Computed notes on a nanobody against the bacterial ASCH domain-containing protein

Target, the bacterial ASCH domain-containing protein, numbered sequentially along the chain shown: MKSRTYTGINIQWPISEEITSGRKTIETRTYALPEKFLNQEMLLIETPGKSQAFKSRIVAIIKFVSSTEYKSKTEFYKDVSKHLVDKNSPWAWKDKKKYGWGVKVIKTFSPPIEFKGKKGIVYTKNISVDHWN
Starting nanobody, numbered in the same way from its first residue: QVQLVESGGGLVQAGGSLRLSCAASGRTSSNYANGWFRQAPGKERESVAAISVSGGSTHYADSVKGRFTISRDNSKNTVYLQMNSLKPEDTAVYYCAAISPGSRLEEESYQYWGQGTQVTVSS

Structure prediction before any mutation:
């Protein structure tokens, strides 16, 4: 048994599953990846949102490996196969800065690890996780 | 831009089974996760089951675990709810809904809803 302490990032289902499946390799945000997270292993905490059929859970260890500012709508949609944000998405280009955070999945947990998170936060510090395999 | 149409509801005896279907038209359901909801008379609408874009992740309300199975066939743009061992308390209007990826908390709400299909379970 090996235990490590991580910072967790809350990402709402189904975006979390797009990441763990490998379909989404760029997470899109309106701000650059904070430098302290670059190349750091983090826990992906899958949240259900308001339409809950489940509680928050730890589904993976991930790593953000880059932060790229998109300079235009055209540049943004060239990466649609990686970020999966199409023109019908709530996160579609709206003439605001968009950043792509390159993301890698290090390990997935099966079954997911139950996690009692706090509302209204994106990051949770000092989470201890025992992981085999 | 996405239209959802439920079918397969009806009257069934307790202990019986029904399979609900939710057909999507317009932009394909390959970019949307889906859920089934239900609302009994005088009660709030509640989540029953949810399925990811690929079908690799499913979730269920505690009251239906082990009895209901959500699935999808992306080649037919259709989501299913197999309901087994039905109980009178499963009587409700069942709604199919879709949610686009990338939503933040305040935009998490399901964006597209079907008209609903009635399921009545008699004892």
The structures are models, and every statement about binding is a prediction drawn from a score of the modelled interface, not a measurement.

The first candidate carried the replacement S52I in CDR2 of the starting nanobody, which served as the first incumbent. It scored below the incumbent, so the starting design was kept. The binder's S52 had rested against the target's E17, an acidic helix residue. With I52 the model gave no trustworthy placement, so no new contacts can be read. A likely reason is that a bulky, greasy side chain suits a carboxylate poorly.

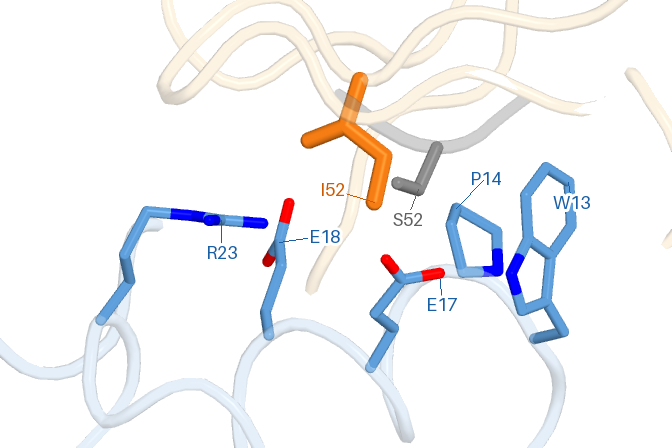
Close-up of S52I, with the old side chain in gray, the new one in orange and the target's residues, including W13, P14 and E17, in blue. These views use one predicted model apiece and draw its polar contacts as dashes; the text goes by what most predictions agree on, which may be fewer bonds.

The next candidate combined R27D in CDR1 with Y110W in CDR3. Its predicted binding was essentially unchanged, and the incumbent stayed. R27 had only grazed the target's N88, and D27 held no steady contact. Y110 had lain against S51 of a target loop; W110 instead lay against W13 and hydrogen-bonded to S51. Elsewhere, the binder's F37 lost its contact with S51. These gains and losses may roughly cancel, though the pair cannot be separated.

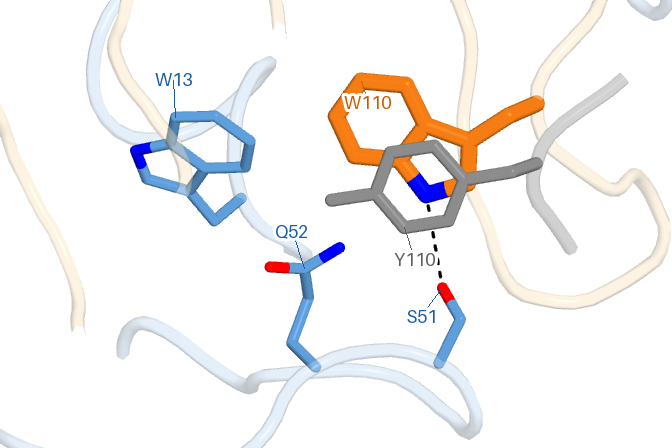
Close-up of Y110W, with the target's W13, S51 and Q52 drawn.

R104K, a CDR3 replacement that keeps the positive charge, came next. It was predicted to diminish binding, and the incumbent was retained. R104 had lain against the target's W91 despite sitting near the like-charged R29. K104 gave no reliable pose. Since charge was conserved, the loss probably reflects shape: arginine's broad, flat end group can cover an aromatic ring better than lysine's slim chain.

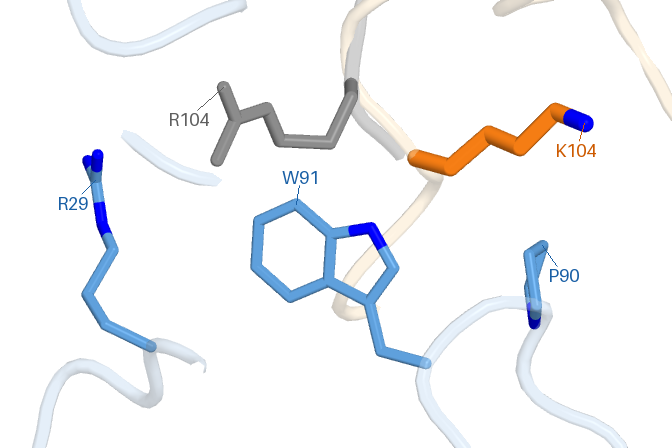
Close-up of R104K, with the target's R29, P90 and W91 drawn.

H59E, in CDR2, was tried on the same incumbent. Predicted binding was weaker, and the design was not carried forward. H59 had packed against the target's W13 and F54 and hydrogen-bonded to R57. The model could not place E59 with confidence. Glutamate might have been expected to pair with R57, but it lacks the aromatic ring that suited W13 and F54, which is the likelier reason for the loss.

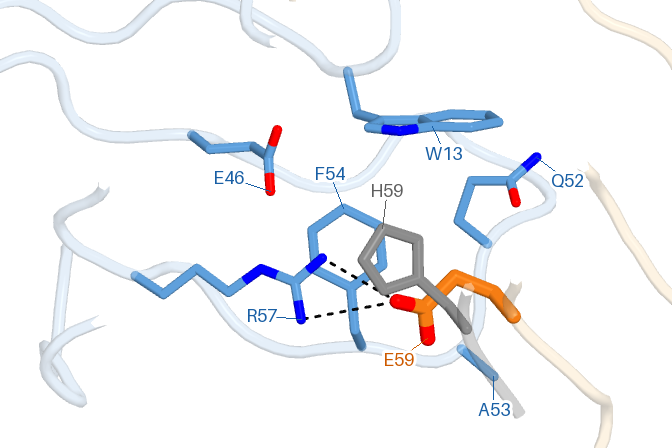
Close-up of H59E, with target residues including W13, F54 and R57 drawn.

The following candidate joined two CDR3 replacements, P101V/L105D. It scored far above the incumbent and took its place. P101 had made slight contact with the target's E18 and L84; V101 settled against P14, E18 and L84. L105 had just reached Q12, whereas D105 packed against T30 and hydrogen-bonded to both its side chain and its backbone. The binder's S57 also gained a hydrogen bond to E17, while H59 lost its bond to R57. An acid that can bond to a polar loop is a plausible contributor, but the two replacements arrived together and neither can be credited alone.

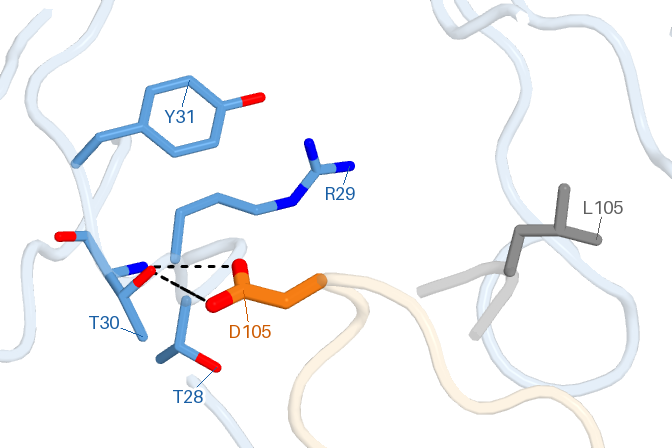
Close-up of L105D, the old binder laid onto the new pose, with the target's T28, R29, T30 and Y31 drawn.

V101P/D105N was then made from the new incumbent, restoring proline at one position and removing the acid's charge at the other. Predicted binding was far weaker, and the incumbent stood. V101 had contacted P14, E18 and L84, and D105 had bonded to T30; neither P101 nor N105 could be placed reliably. Loss of the negative charge near the target's R29 may have contributed, but this pair does not show which replacement did the damage.

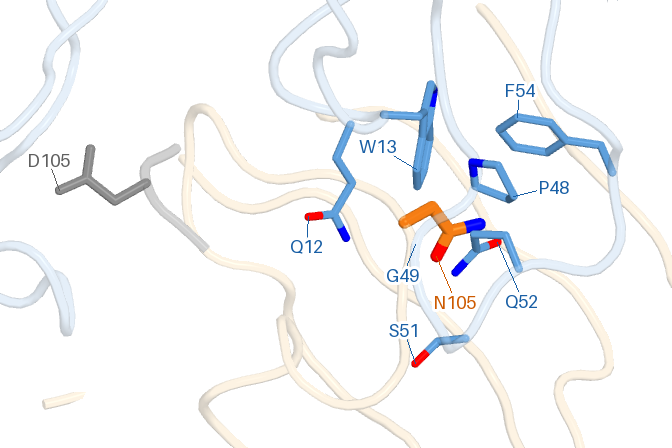
Close-up of D105N, the variant laid onto the earlier design's pose, with target residues including Q12, W13 and S51 drawn.

I51D replaced a greasy CDR2 residue with an acid. It was predicted to boost binding and became the incumbent. The position itself changed little: I51 had brushed W13, and D51 brushed W13 and P14. The clearer gains were elsewhere, where the binder's Y32 packed against the target's D86 and hydrogen-bonded to it, although A33 lost its contact with W13 and V101 its contact with P14. The local contacts do not explain the improvement.

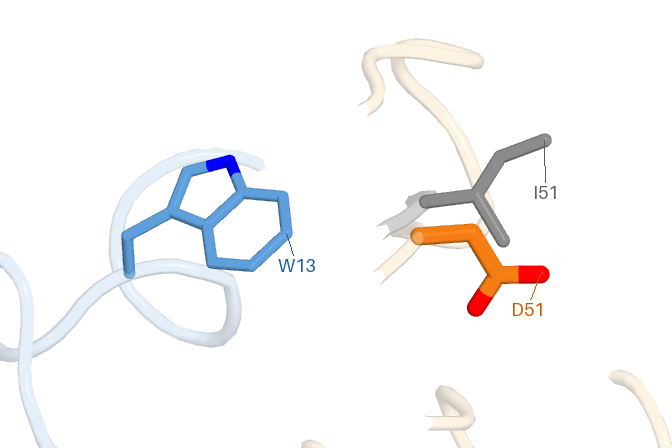
Close-up of I51D, with the target's W13 drawn.

V101T, in CDR3, exchanged valine for a side chain of similar size and shape. It scored far below the incumbent, which was kept. V101 had rested against the target's E18 and L84; T101 had no dependable pose. The main difference is threonine's hydroxyl, so a plausible reason is the cost of putting a polar group where a greasy one had met L84.

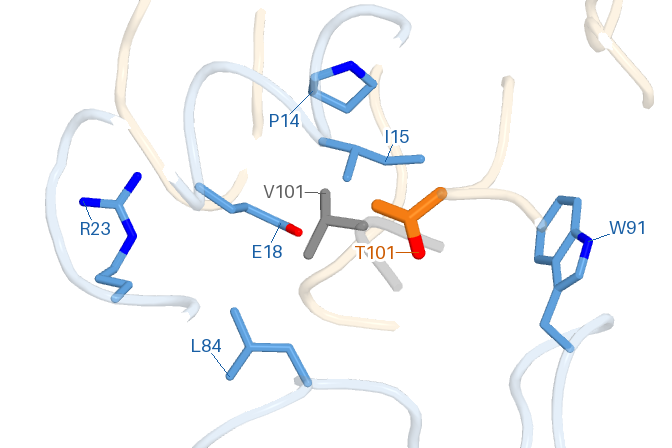
Close-up of V101T, with target residues including P14, E18 and L84 drawn.

Q111D, near the end of CDR3, followed. Predicted binding was stronger, and this candidate became the incumbent. Q111 and D111 both lay against the target's P90, so the local contact offers no explanation. Other parts of the interface shifted: the binder's N31 gained a hydrogen bond to R23 and S47 one to Q52, while A33 lost its contact with P14. Whether these changes caused the gain is unclear.

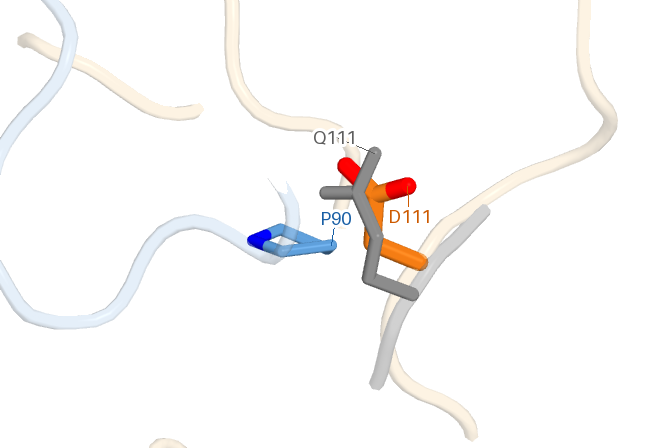
Close-up of Q111D, with the target's P90 drawn.

The next candidate, S30W/S109I, placed large side chains in CDR1 and CDR3. It was predicted to diminish binding greatly, and the incumbent remained. S30 had hydrogen-bonded to the target's R23 through both its side chain and its backbone, and S109 had bonded to S51. Neither new residue was placed with confidence. Isoleucine cannot replace the serine's side-chain hydrogen bond, but the shares of the two replacements are unknown.

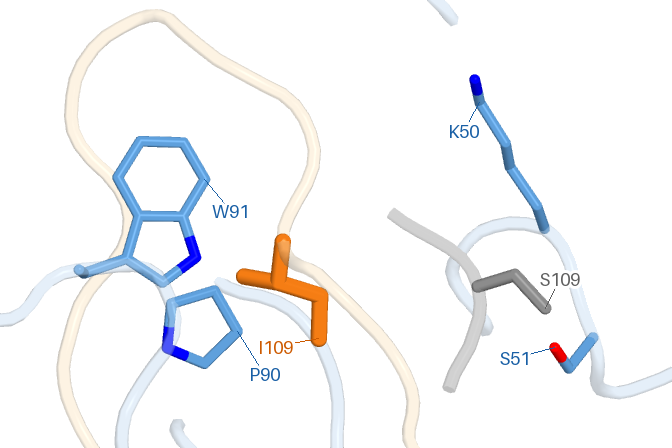
Close-up of S109I, the variant laid onto the earlier design's pose, with the target's K50, S51, P90 and W91 drawn.

V101P was next tested by itself. It scored far below the incumbent and was dropped. P101 still touched the target's E18 and even regained L84, and the binder's A33 recovered W13 and P14. Yet S30 lost its backbone hydrogen bond to R23, and N31 and Y32 lost theirs to D86. The contacts at position 101 therefore do not account for the result; proline's rigid ring may have disturbed the loop.

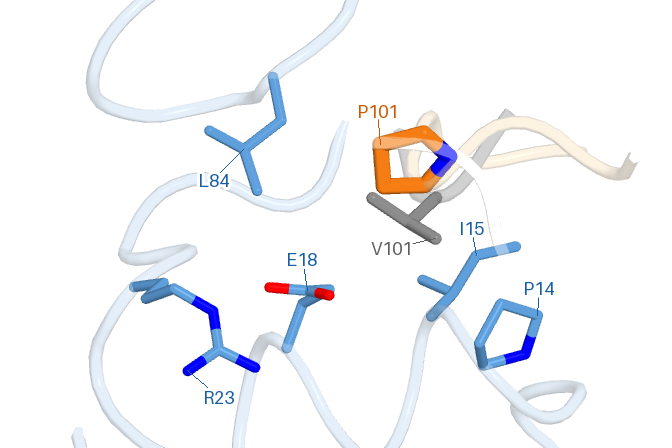
Close-up of V101P, with the target's P14, I15, E18, R23 and L84 drawn.

S100L enlarged the neighboring CDR3 residue. Predicted binding was far weaker, and the incumbent was unchanged. S100 had made only light contact with the target's I15, L84 and S89, and L100 yielded no pose worth interpreting. Despite the greasy residues nearby, leucine was probably too large for a place that a small serine had filled.

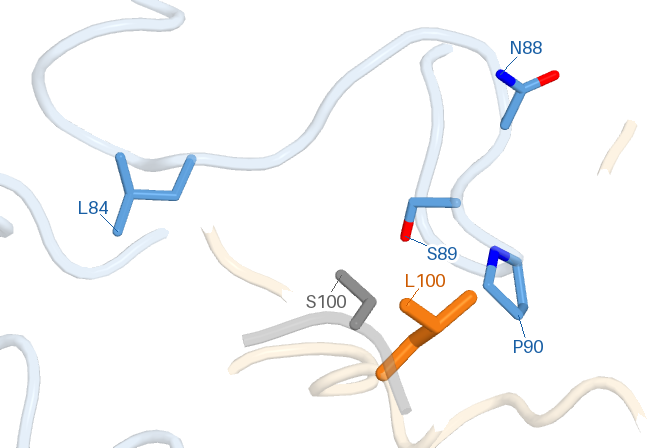
Close-up of S100L, the variant laid onto the earlier design's pose, with the target's L84, N88, S89 and P90 drawn.

S30R put a long, positively charged side chain in CDR1. It scored about level with the incumbent, which was kept. S30 had bonded to the target's R23 through side chain and backbone. R30 kept the backbone bond and lay along R23, but brought two like charges together; the binder's S109 also lost its bond to S51. The added packing may have offset the repulsion.

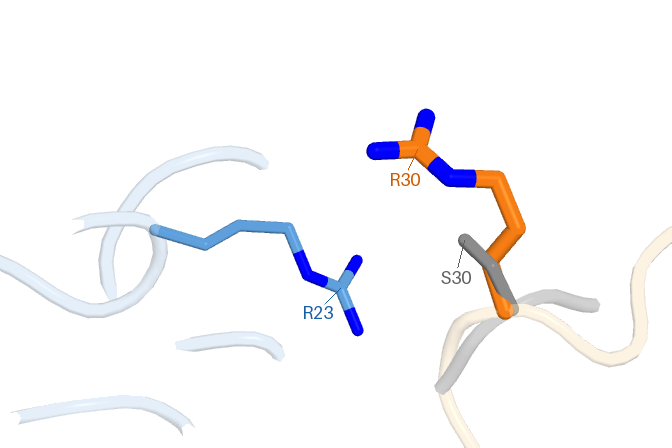
Close-up of S30R, with the target's R23 drawn.

D51T/Y110G altered CDR2 and CDR3 together. The pair was predicted to weaken binding severely, and the incumbent was retained. T51, like D51, made only slight contact with W13. Y110 had packed against S51 and hydrogen-bonded to Q52, whereas G110 just reached P90 and W91. The binder's pose shifted, and its N31 and Y32 lost their bonds to D86. Glycine has no side chain to replace tyrosine's contacts, a likely factor, though D51T may share the blame.

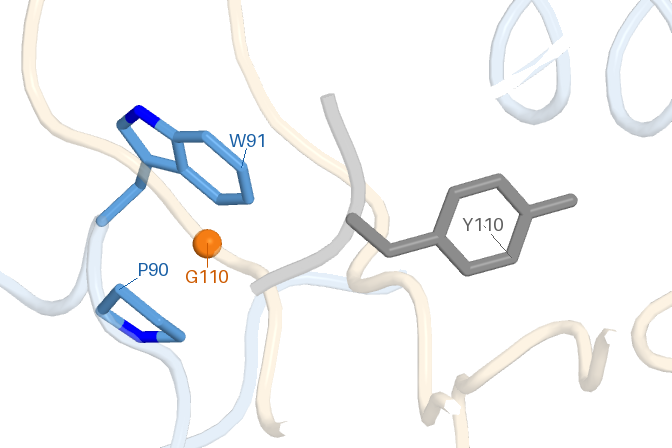
Close-up of Y110G, the old binder laid onto the new pose, with the target's P90 and W91 drawn.

S52I was tried again, now on the improved incumbent. It scored far below, a larger drop than on the starting design, and was rejected. Here S52 packed against W13 and hydrogen-bonded to E17, and I52 again had no reliable placement. Isoleucine cannot make that hydrogen bond, which may be why the loss was greater this time.

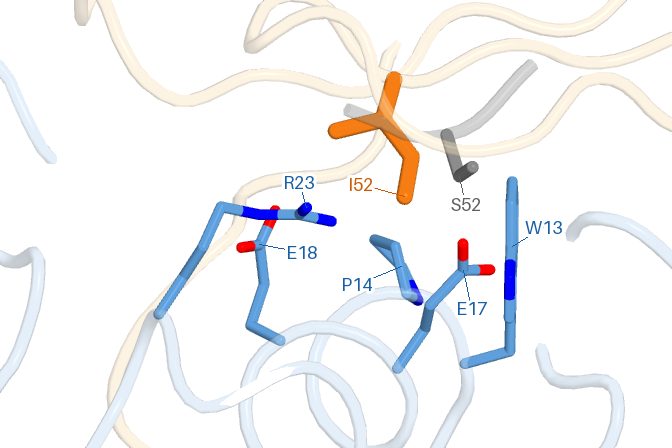
Close-up of S52I, with the target's W13, P14, E17, E18 and R23 drawn.

A50V/R104L paired a slightly larger CDR2 residue with the loss of a CDR3 charge. Predicted binding fell far below the incumbent's, and the incumbent stayed. A50 had lain against the target's W13. R104 had covered I15 and W91, with its backbone hydrogen-bonded to R29. Neither V50 nor L104 was placed confidently. Leucine lacks arginine's long, flat end group, in line with the R104K result, but the effect of A50V is not isolated.

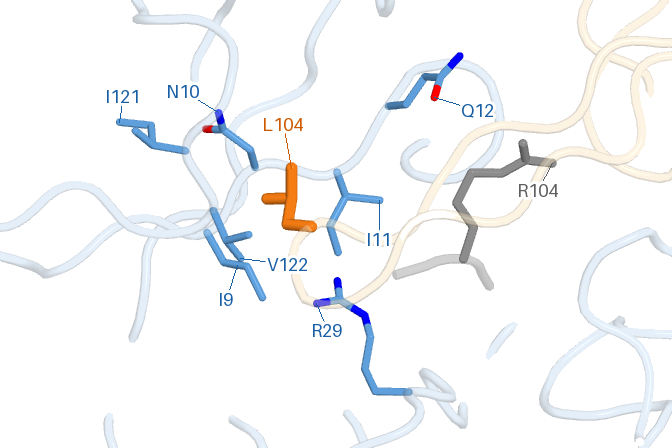
Close-up of R104L, the variant laid onto the earlier design's pose, with target residues including I11, Q12 and R29 drawn.

D105F exchanged the CDR3 acid for a large aromatic. It was predicted to diminish binding greatly, and the incumbent was kept. D105 had touched R29 and T30 and hydrogen-bonded to T30's side chain and backbone; F105 turned to I11 and R29. The binder's Y32 also lost its contacts with D86 and S89. Phenylalanine's side chain cannot form the lost hydrogen bonds, a probable part of the cost.

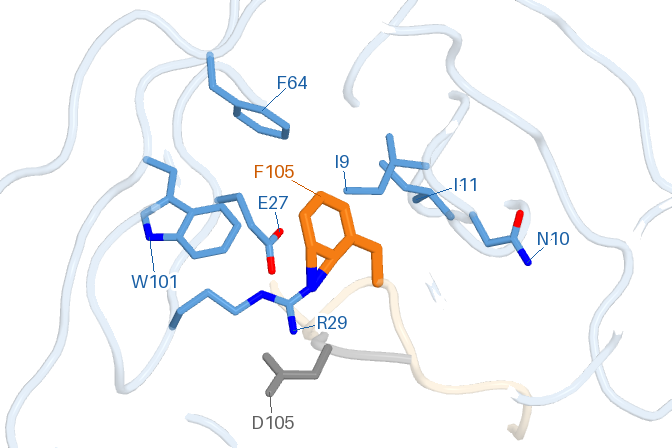
Close-up of D105F, the old binder laid onto the new pose, with target residues including I11, E27 and R29 drawn.

The best design overall was the Q111D candidate, which differs from the starting nanobody by I51D/P101V/L105D/Q111D and is predicted to bind far more strongly: QVQLVESGGGLVQAGGSLRLSCAASGRTSSNYANGWFRQAPGKERESVAADSVSGGSTHYADSVKGRFTISRDNSKNTVYLQMNSLKPEDTAVYYCAAISVGSRDEEESYDYWGQGTQVTVSS

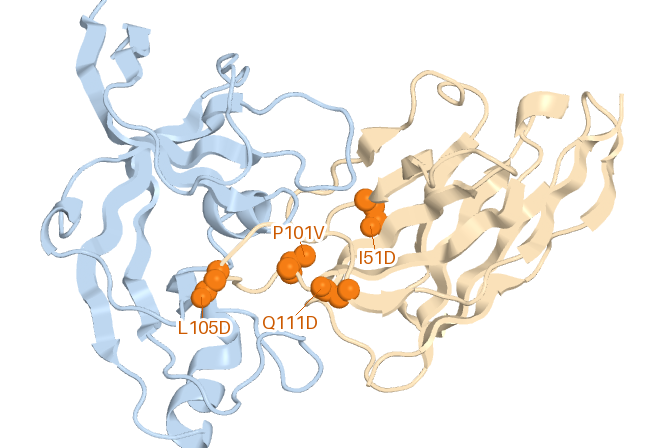
The whole final complex, with the target in pale blue, the binder in pale orange and the side chains that differ from the start as orange spheres.

Taken together, the predictions favor a binder that meets this target with specific CDR3 side chains and small polar residues in CDR2. Position 101 favors valine: proline and threonine each cost much predicted binding when tested alone. Position 105 favors an acid beside R29 and T30; phenylalanine lost heavily, while asparagine was tried only alongside V101P. Position 104 favors arginine over W91, since even lysine scored worse. Position 100 favors a small residue, and position 52 a small polar one facing E17. Position 59 favors histidine between W13 and F54 over an acid. Aspartate is favored at 51 and 111, though the contacts do not say why. Position 110 probably needs a side chain: tryptophan was neutral alongside R27D, and glycine lost heavily alongside D51T. Position 30 tolerated arginine, so it seems less demanding, while the losses with S30W/S109I and A50V/R104L leave positions 30, 109 and 50 only partly resolved. The predictions advise against greasy bulk at 52 and 100, and against giving up the aspartate at 105 for an aromatic.